Scientist: What surface does this minibinder cover on the SCP2 domain-containing protein from Actinomycetota?

Target: MRPAEQIDHDPRETPHMVKWLTQEWLDEFKRLAQSQPERPGASARMQYVVTGGPDGEVRYYWDLENGKLLDTRLGDLPDSEVVLTQSYEDALKIQKGDLDPNAAFMQGRVKVTGNMAKLMSLLPITNSPEYKQLQTEVLAITEF

Starting binder: GAEEEVQRLLRKLIVLLSELIETGDEWSEESERLEREKYEVIREIKRIERENGLNDQAEALEEAEKQIREIRRAKLQ

Predicted starting complex, target first:
């Protein structure tokens, strides 16, 4: 028997669970995101601010280049191009699929400051089937 | 002011572009309506920026619109 024919995992294993909005969660998000396709022009340095949660305010950032997530980390990105601010409650609903992000955005539940054209350049990512699959995979390993 | 109106129109444009991506049939009446609204909003943003000496975001807007067409085309596969 050759090693390549062995099954290396049991599909009945409990998924590895990671607490939402921790550095470990961001690391897992980045790892799962590595399969996202390149998307020329979808580049932005994005600051996220989530307010009013059980652990207080959480600040983290995304550094995207041509559709690829280069870095995501707790803290501030000094040269961020756009800042997205939302309540923990709304962010949780969006993360779970319980609140339509378009409706939230039009209702002013997501405060955006900075270069909004950069945010638009990311819409091909966030509305793609690959990204929706990524969100499903991330949700499956997220502990709230 | 002018900057605030541009921001409002950019928010509207983001929603229109997202709705266009979610629409599967680019020849439907709804898609045609969304396309008209999109171009109207882009035209208005460009007008306000030109008239007020604001930074022109036209290249970023056009690139985002092109990428959205690519996404919609791929979804029809």
């Amino acid at each position: 028997m050759r090693p390549a024919e062995q099954i290396d995992h049991d599909p009945r294993e409990t998924p590895h669970m990671v607490k939402w909005l921790t550095q470990e969660w961001l690391d897992e998000f980045k790892r799962l995101a590595q399969s996202q396709p390149e998307r020329p022009g979808a580049s932005a340095r994005m600051q996220y601010v989530v307010t009013g949660g059980p652990d207080g305010e959480v600040r983290y950032y995304w550094d995207l280049e041509n559709g690829k997530l280069l870095d995501t980390r707790l803290g501030d990105l000094p040269d961020s191009e756009v800042v997205l601010t939302q309540s923990y409650e709304d962010a949780l609903k969006i993360q779970k699929g319980d609140l339509d992000p378009n409706a939230a955005f039009m209702q002013g539940r997501v405060k955006v400051t900075g270069n909004m054209a950069k945010l638009m350049s990311l819409l091909p990512i966030t509305n793609s089937p690959e990204y929706k699959q990524l969100q499903t995979e991330v949700l499956a390993i997220t502990e709230f | 002011g002018a900057e605030e109106e541009v921001q409002r129109l950019l928010r509207k444009l983001i929603v229109l572009l997202s709705e266009l991506i979610e629409t599967g049939d680019e020849w439907s009446e709804e898609s045609e309506r969304l396309e008209r609204e999109k171009y109207e909003v882009i035209r208005e943003i460009k007008r306000i920026e030109r008239e007020n000496g604001l930074n022109d975001q036209a290249e970023a807007l056009e690139e985002a619109e092109k990428q959205i067409r690519e996404i919609r085309r791929a979804k029809l596969q």

Colleague: A largely hydrophobic, helical patch. The binder's first helix lies across the target's Phe105, Met106, Met116, Leu119, Met120 and Leu123, reaching Asn127. Its third helix covers Ala117, Met120 and Pro124, beside a target loop at Pro40. All structures and outcomes here are computed, so experiments might tell a different story.

Scientist: Tighter or looser binding after p.Ile14His in the binder?

Colleague: Much tighter, in the prediction. Ile14, on the first helix, sits against the target's Phe105, Met116, Leu119, Met120 and Leu123, and histidine keeps all but Met116. Nearby, the binder's Ser18 gains hydrogen bonds to the target's Asn102 and Asn127, and Val15 reaches Asn102, although the third helix loses some packing. The flat ring may seat the first helix better for those polar contacts. This mutant becomes the running best.

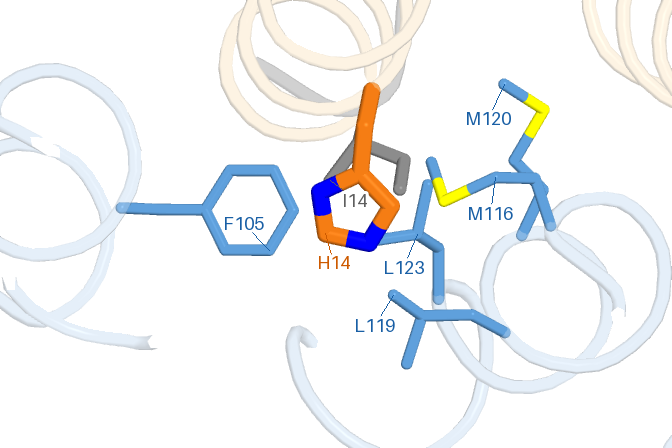
The p.Ile14His swap beside the target's Phe105, Met116, Leu119, Met120 and Leu123, with the old side chain gray, the new one orange and target residues blue. Only one of the repeated predictions is pictured each time, with dashes for its possible hydrogen bonds; the description keeps to bonds found in a majority of the models.

Scientist: Does the mutant with p.Ile21Leu and p.Gln67Phe bind the target more tightly than the running best?

Colleague: Yes, it is predicted to. On the first helix, Leu21 keeps isoleucine's contacts with the target's Leu123 and Asn127 and adds Pro124. On the third, Gln67 rests on the target's Pro124, while phenylalanine also covers Gly41 and Ser121. Aromatic rings often pack well against proline and glycine, but either swap could be responsible. Both are carried forward.

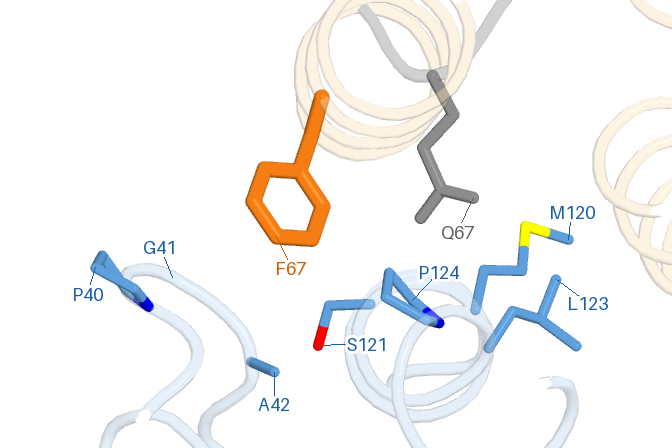
The p.Gln67Phe swap with the target's Pro40, Gly41, Ser121 and Pro124.

Scientist: Frankly, is p.Ser18Tyr bad news for binding?

Colleague: Yes, predicted binding suffers badly. Tyrosine leans on the target's Leu123 but gives up serine's hydrogen bonds to Asn102 and Asn127. The salt bridge from the binder's Glu22 to the target's Lys132 goes too. The ring is probably too large for this polar spot.

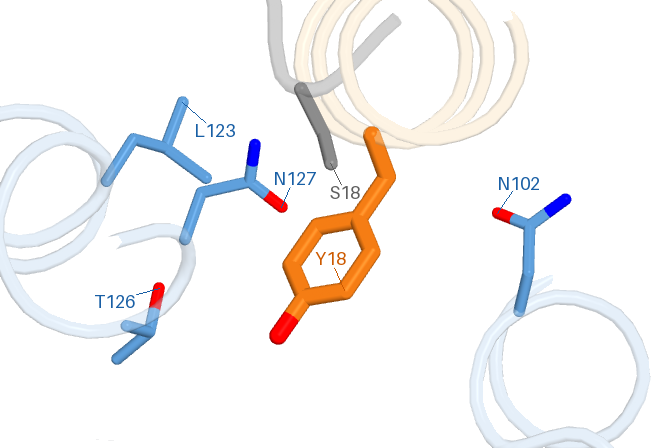
The p.Ser18Tyr swap with the target's Asn102, Leu123 and Asn127.

Scientist: Which direction does binding move with p.His14Asn?

Colleague: Sharply downward, by the model. Asparagine still touches the target's Phe105, Met120 and Leu123 but loses Met116 and Leu119, and the binder's Ser18 loses some of its hydrogen bonding. Polarity alone seems not to be histidine's advantage; its size and shape probably matter.

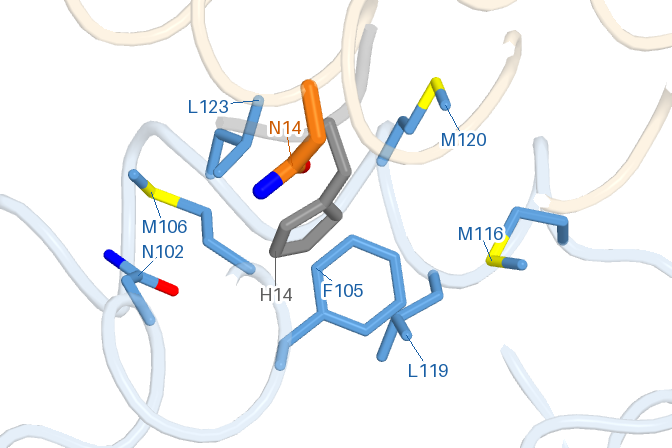
The p.His14Asn swap with the target's Phe105, Met116, Leu119, Met120 and Leu123.

Scientist: What does p.Leu21Tyr do to binding?

Colleague: It greatly weakens predicted binding. Tyrosine stays on the target's Pro124 and Asn127 but leaves Leu123, as does the binder's His14. A long, rigid ring may not nestle against Leu123 the way leucine does.

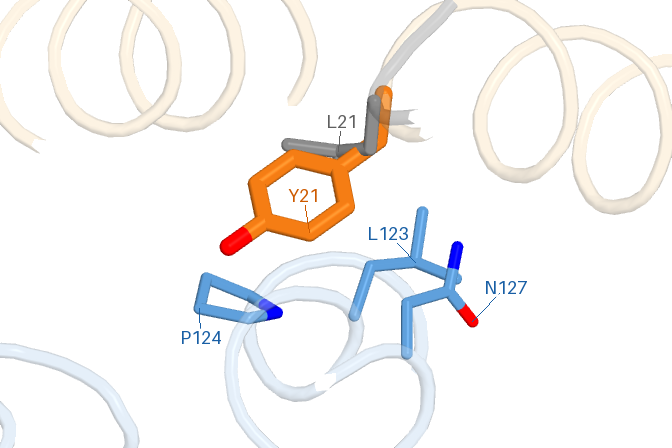
The p.Leu21Tyr swap with the target's Leu123, Pro124 and Asn127.

Scientist: Tighter or looser after p.Ser18Thr with p.Phe67Asn?

Colleague: Far looser, as modelled. Threonine retains a hydroxyl, yet loses serine's hydrogen bonds and only grazes the target's Asn102 and Leu123, perhaps because its methyl gets in the way. Asn67 hydrogen-bonds to the backbone of the target's Gly41 but no longer covers Ser121 or Pro124. Either loss could account for the drop.

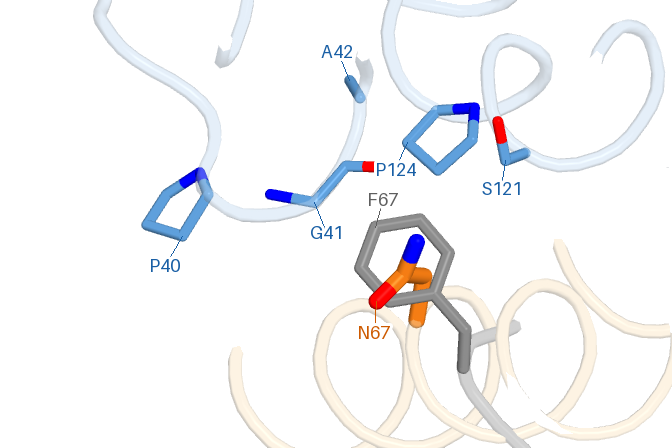
The p.Phe67Asn swap with the target's Gly41, Ser121 and Pro124.

Scientist: Does the p.Gln57Val mutant hold the target more tightly than the running best?

Colleague: No, computed binding is much weaker. Gln57, in the binder's loop before the third helix, just brushes the target's Gly114 and Met116, while valine settles against Ala117. These contacts don't explain so large a fall. Valine branches close to the backbone, which might disturb the loop.

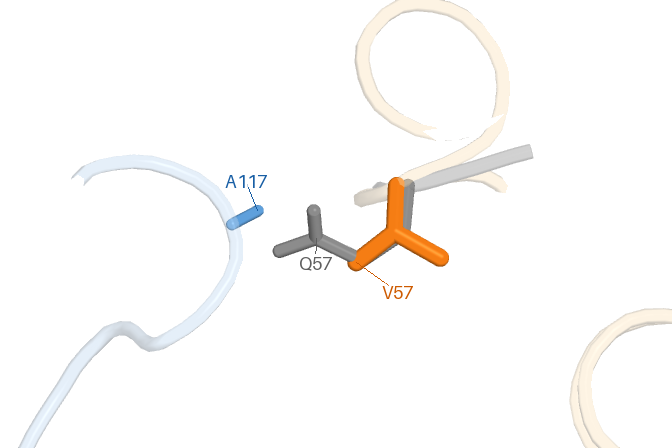
The p.Gln57Val swap near the target's Ala117, with the old binder laid onto the new pose.

Scientist: Is p.Arg11Gln together with p.Ala64Gln bad news?

Colleague: Yes, very bad for predicted binding. In the running best, Arg11 lies along the target's Phe105 and hydrogen-bonds to its backbone, while Ala64 tucks against Ala117 and Met120. The mutant cannot be placed reliably, so its contacts are unknown. Shortening the arginine or crowding the alanine's site could each be the cause.

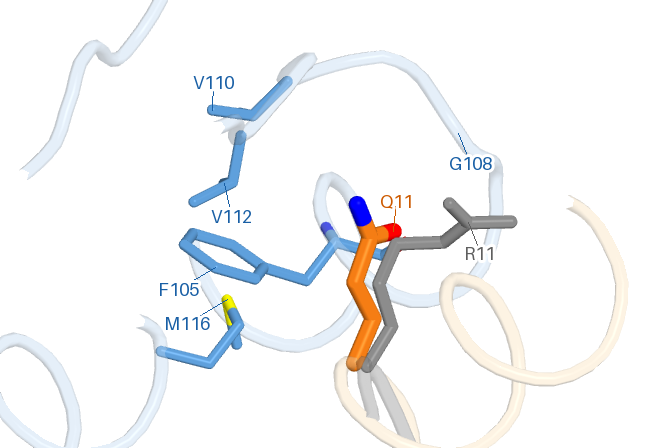
The p.Arg11Gln swap with the target's Phe105, Gly108, Val110 and Val112.

Scientist: Which way does binding move with p.Leu10Tyr and p.Phe67Tyr?

Colleague: Downward, in the prediction. Leu10, on the first helix, touches the target's Met116, and tyrosine adds Met120, but the binder's His14 loses both methionines. Tyr67 preserves phenylalanine's packing and adds a hydrogen bond to the backbone of the target's Pro40. My guess is that Tyr10 crowds His14, though the swaps can't be separated.

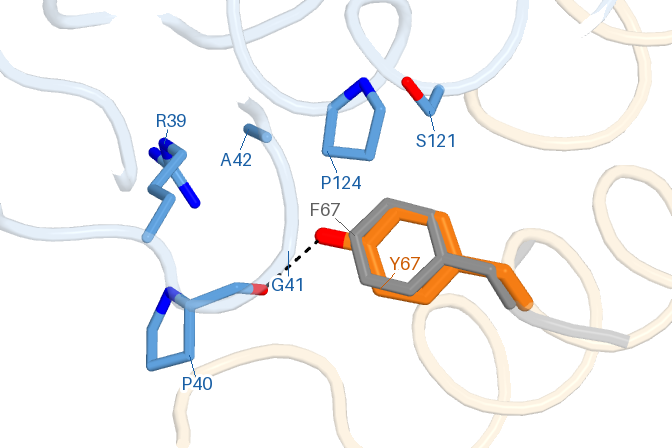
The p.Phe67Tyr swap with the target's Pro40, Gly41, Ser121 and Pro124.

Scientist: What do p.Leu21Val and p.Glu22Asp do to binding?

Colleague: They weaken it, according to the model. Valine retains the target's Asn127 but loses Leu123 and Pro124. Aspartate keeps glutamate's charge and its hydrogen bond to Asn127, but not the salt bridge to Lys132. Both side chains are shorter, so lost reach at either is a plausible cause.

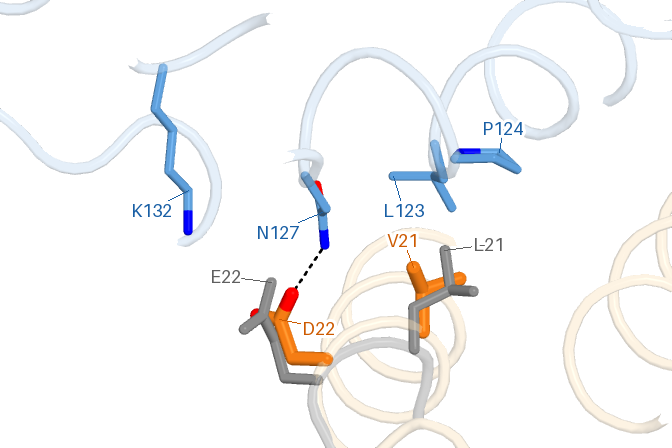
The p.Leu21Val and p.Glu22Asp swaps with the target's Leu123, Pro124, Asn127 and Lys132.

Scientist: Tighter or looser after p.Ser18Asn plus p.Phe67Ala?

Colleague: Much looser, the prediction says. Asn18 hydrogen-bonds to the target's Asn127 but not Asn102, and the binder's Glu22 loses its links to Asn127 and Lys132. Ala67 makes no lasting contact where the ring covers the target's Gly41, Ser121 and Pro124. Both sites lose something, so neither takes sole blame.

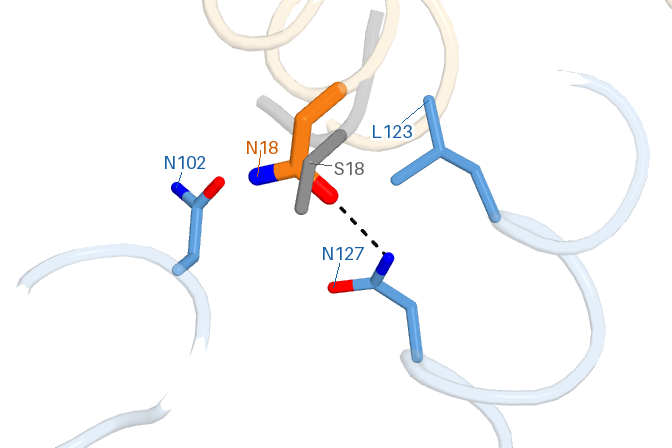
The p.Ser18Asn swap with the target's Asn102, Leu123 and Asn127.

Scientist: Does the p.Leu10Ala mutant bind the target more tightly than the running best?

Colleague: Yes, modelled binding is tighter. Alanine still touches the target's Met116. The binder's His14 loses that contact, but Leu61 on the third helix gains Met116 and Ala117. Trimming position 10 may let that helix settle closer, which would also fit the decline in the Tyr10 mutant. Ala10 joins the running best.

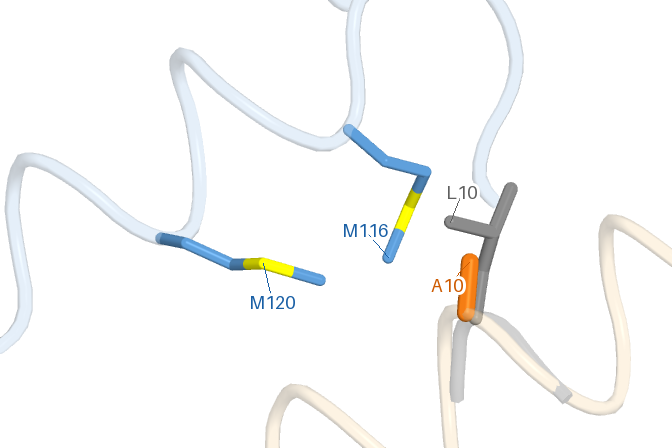
The p.Leu10Ala swap with the target's Met116 and Met120.

Scientist: Frankly, is p.Ala58Gly bad news for binding?

Colleague: Yes, predicted binding falls steeply. Neither residue has a stable contact with the target from this third-helix position. Yet on the binder's first helix, Arg11 loses its hydrogen bond to the target's Phe105, Lys12 leaves Met106, and Val15 leaves Asn102. Glycine tends to destabilize helices, so the effect may travel through the binder's fold.

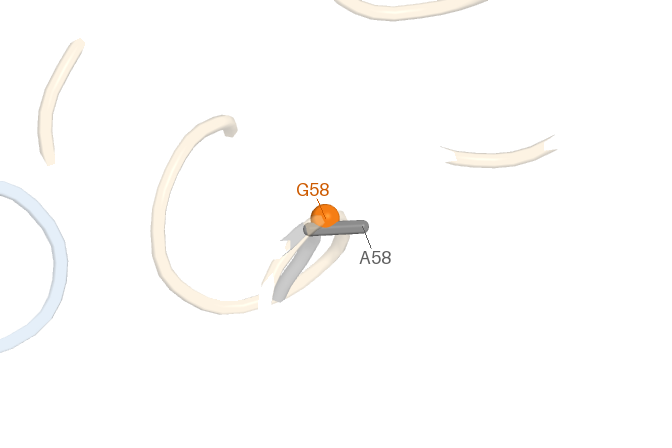
The p.Ala58Gly swap, with the old binder laid onto the new pose and no target residue close enough to draw.

Scientist: Which direction does binding move with p.Leu13Phe?

Colleague: A long way down, as computed. Both side chains reach the target's Met120 from the first helix. With the ring, though, the binder's Ala64 loses Met120, Phe67 loses Ser121, and Leu21 loses Asn127. The binder's Lys75 also approaches the target's Arg39, pairing positive charges. The extra bulk may shift how both helices sit.

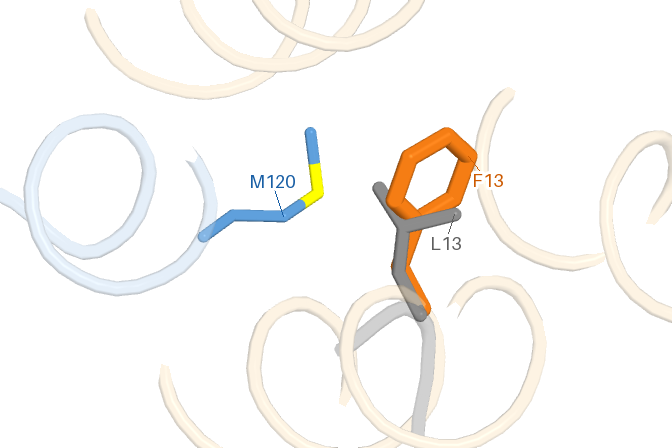
The p.Leu13Phe swap with the target's Met120.

Scientist: What do p.Gln7Val and p.Gln57Ile do to binding?

Colleague: They weaken predicted binding severely, and no trustworthy arrangement of the complex emerges. In the running best, Gln7 on the first helix only skims the target's Val112, and Gln57 skims Gly114 and Met116, so contacts explain little. Isoleucine branches like valine, which fares poorly alone at 57, but Val7 may contribute too.

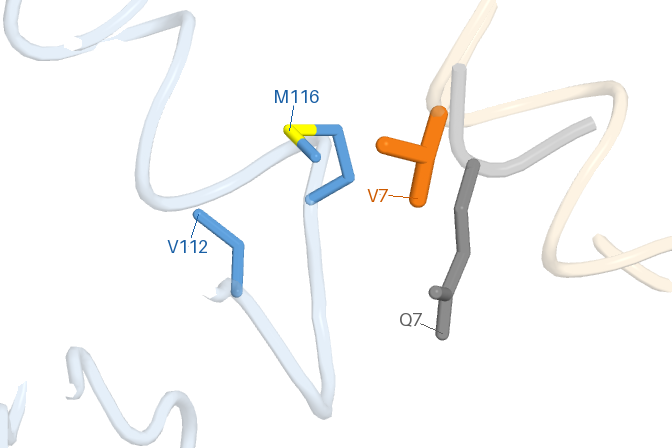
The p.Gln7Val swap with the target's Val112 and Met116.

Scientist: Tighter or looser after p.Leu13Phe with p.Ala60Glu?

Colleague: Predicted to be far looser, with the binder's placement too uncertain to read contacts. In the running best, Leu13 meets the target's Met120, and Ala60 on the third helix lightly touches Ala117. Phe13 is already costly alone, so glutamate evidently fails to rescue it, and its own effect is unknown.

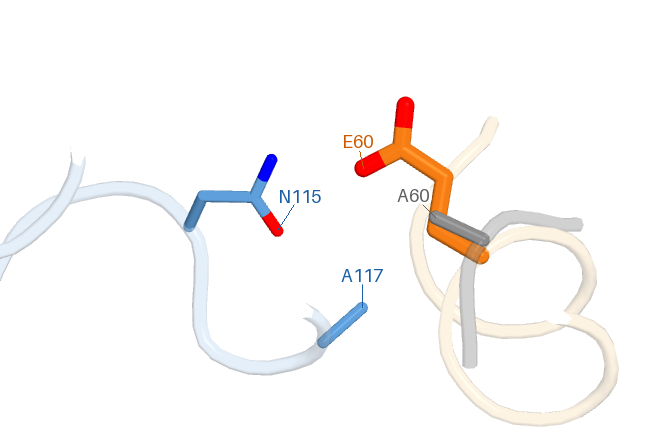
The p.Ala60Glu swap near the target's Asn115 and Ala117, with the mutant laid onto the earlier design's pose.

Scientist: So which design comes out best overall?

Colleague: The one carrying p.Leu10Ala, p.Ile14His, p.Ile21Leu and p.Gln67Phe. It is predicted to bind far better than the starting design, with a confidently modelled interface.

Final binder: GAEEEVQRLARKLHVLLSELLETGDEWSEESERLEREKYEVIREIKRIERENGLNDQAEALEEAEKFIREIRRAKLQ

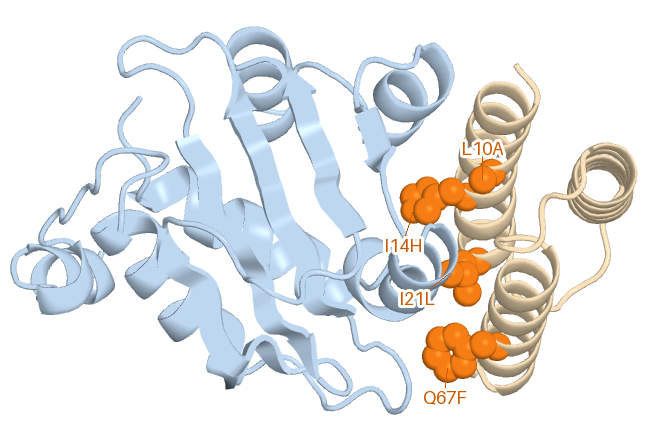
The final complex, with the target pale blue, the binder pale orange and the side chains that differ from the start as orange spheres.

Scientist: What does this target want from a binder?

Colleague: The predictions favor close packing around the target's Met120, with polar contacts at the rim. On the binder's first helix, that means a small residue at 10, leucines at 13 and 17, and histidine at 14 against the target's Phe105, Leu119, Met120 and Leu123. Serine suits 18, hydrogen-bonding to the target's Asn102 and Asn127.

Less certainly, since their swaps come in pairs, they favor the binder's Arg11 reaching the target's Phe105, Leu21 on Leu123, and Glu22 reaching Lys132. On the third helix, Leu61 and a small Ala64 cover the target's Ala117 and Met120, while Phe67, also never tested alone, joins Ile68 and Ile71 over Pro124.

They disfavor bulky aromatics at binder positions 13, 18 and 21, asparagine at 14, valine and probably isoleucine at 57, and glycine at 58, even though that position sits away from the target.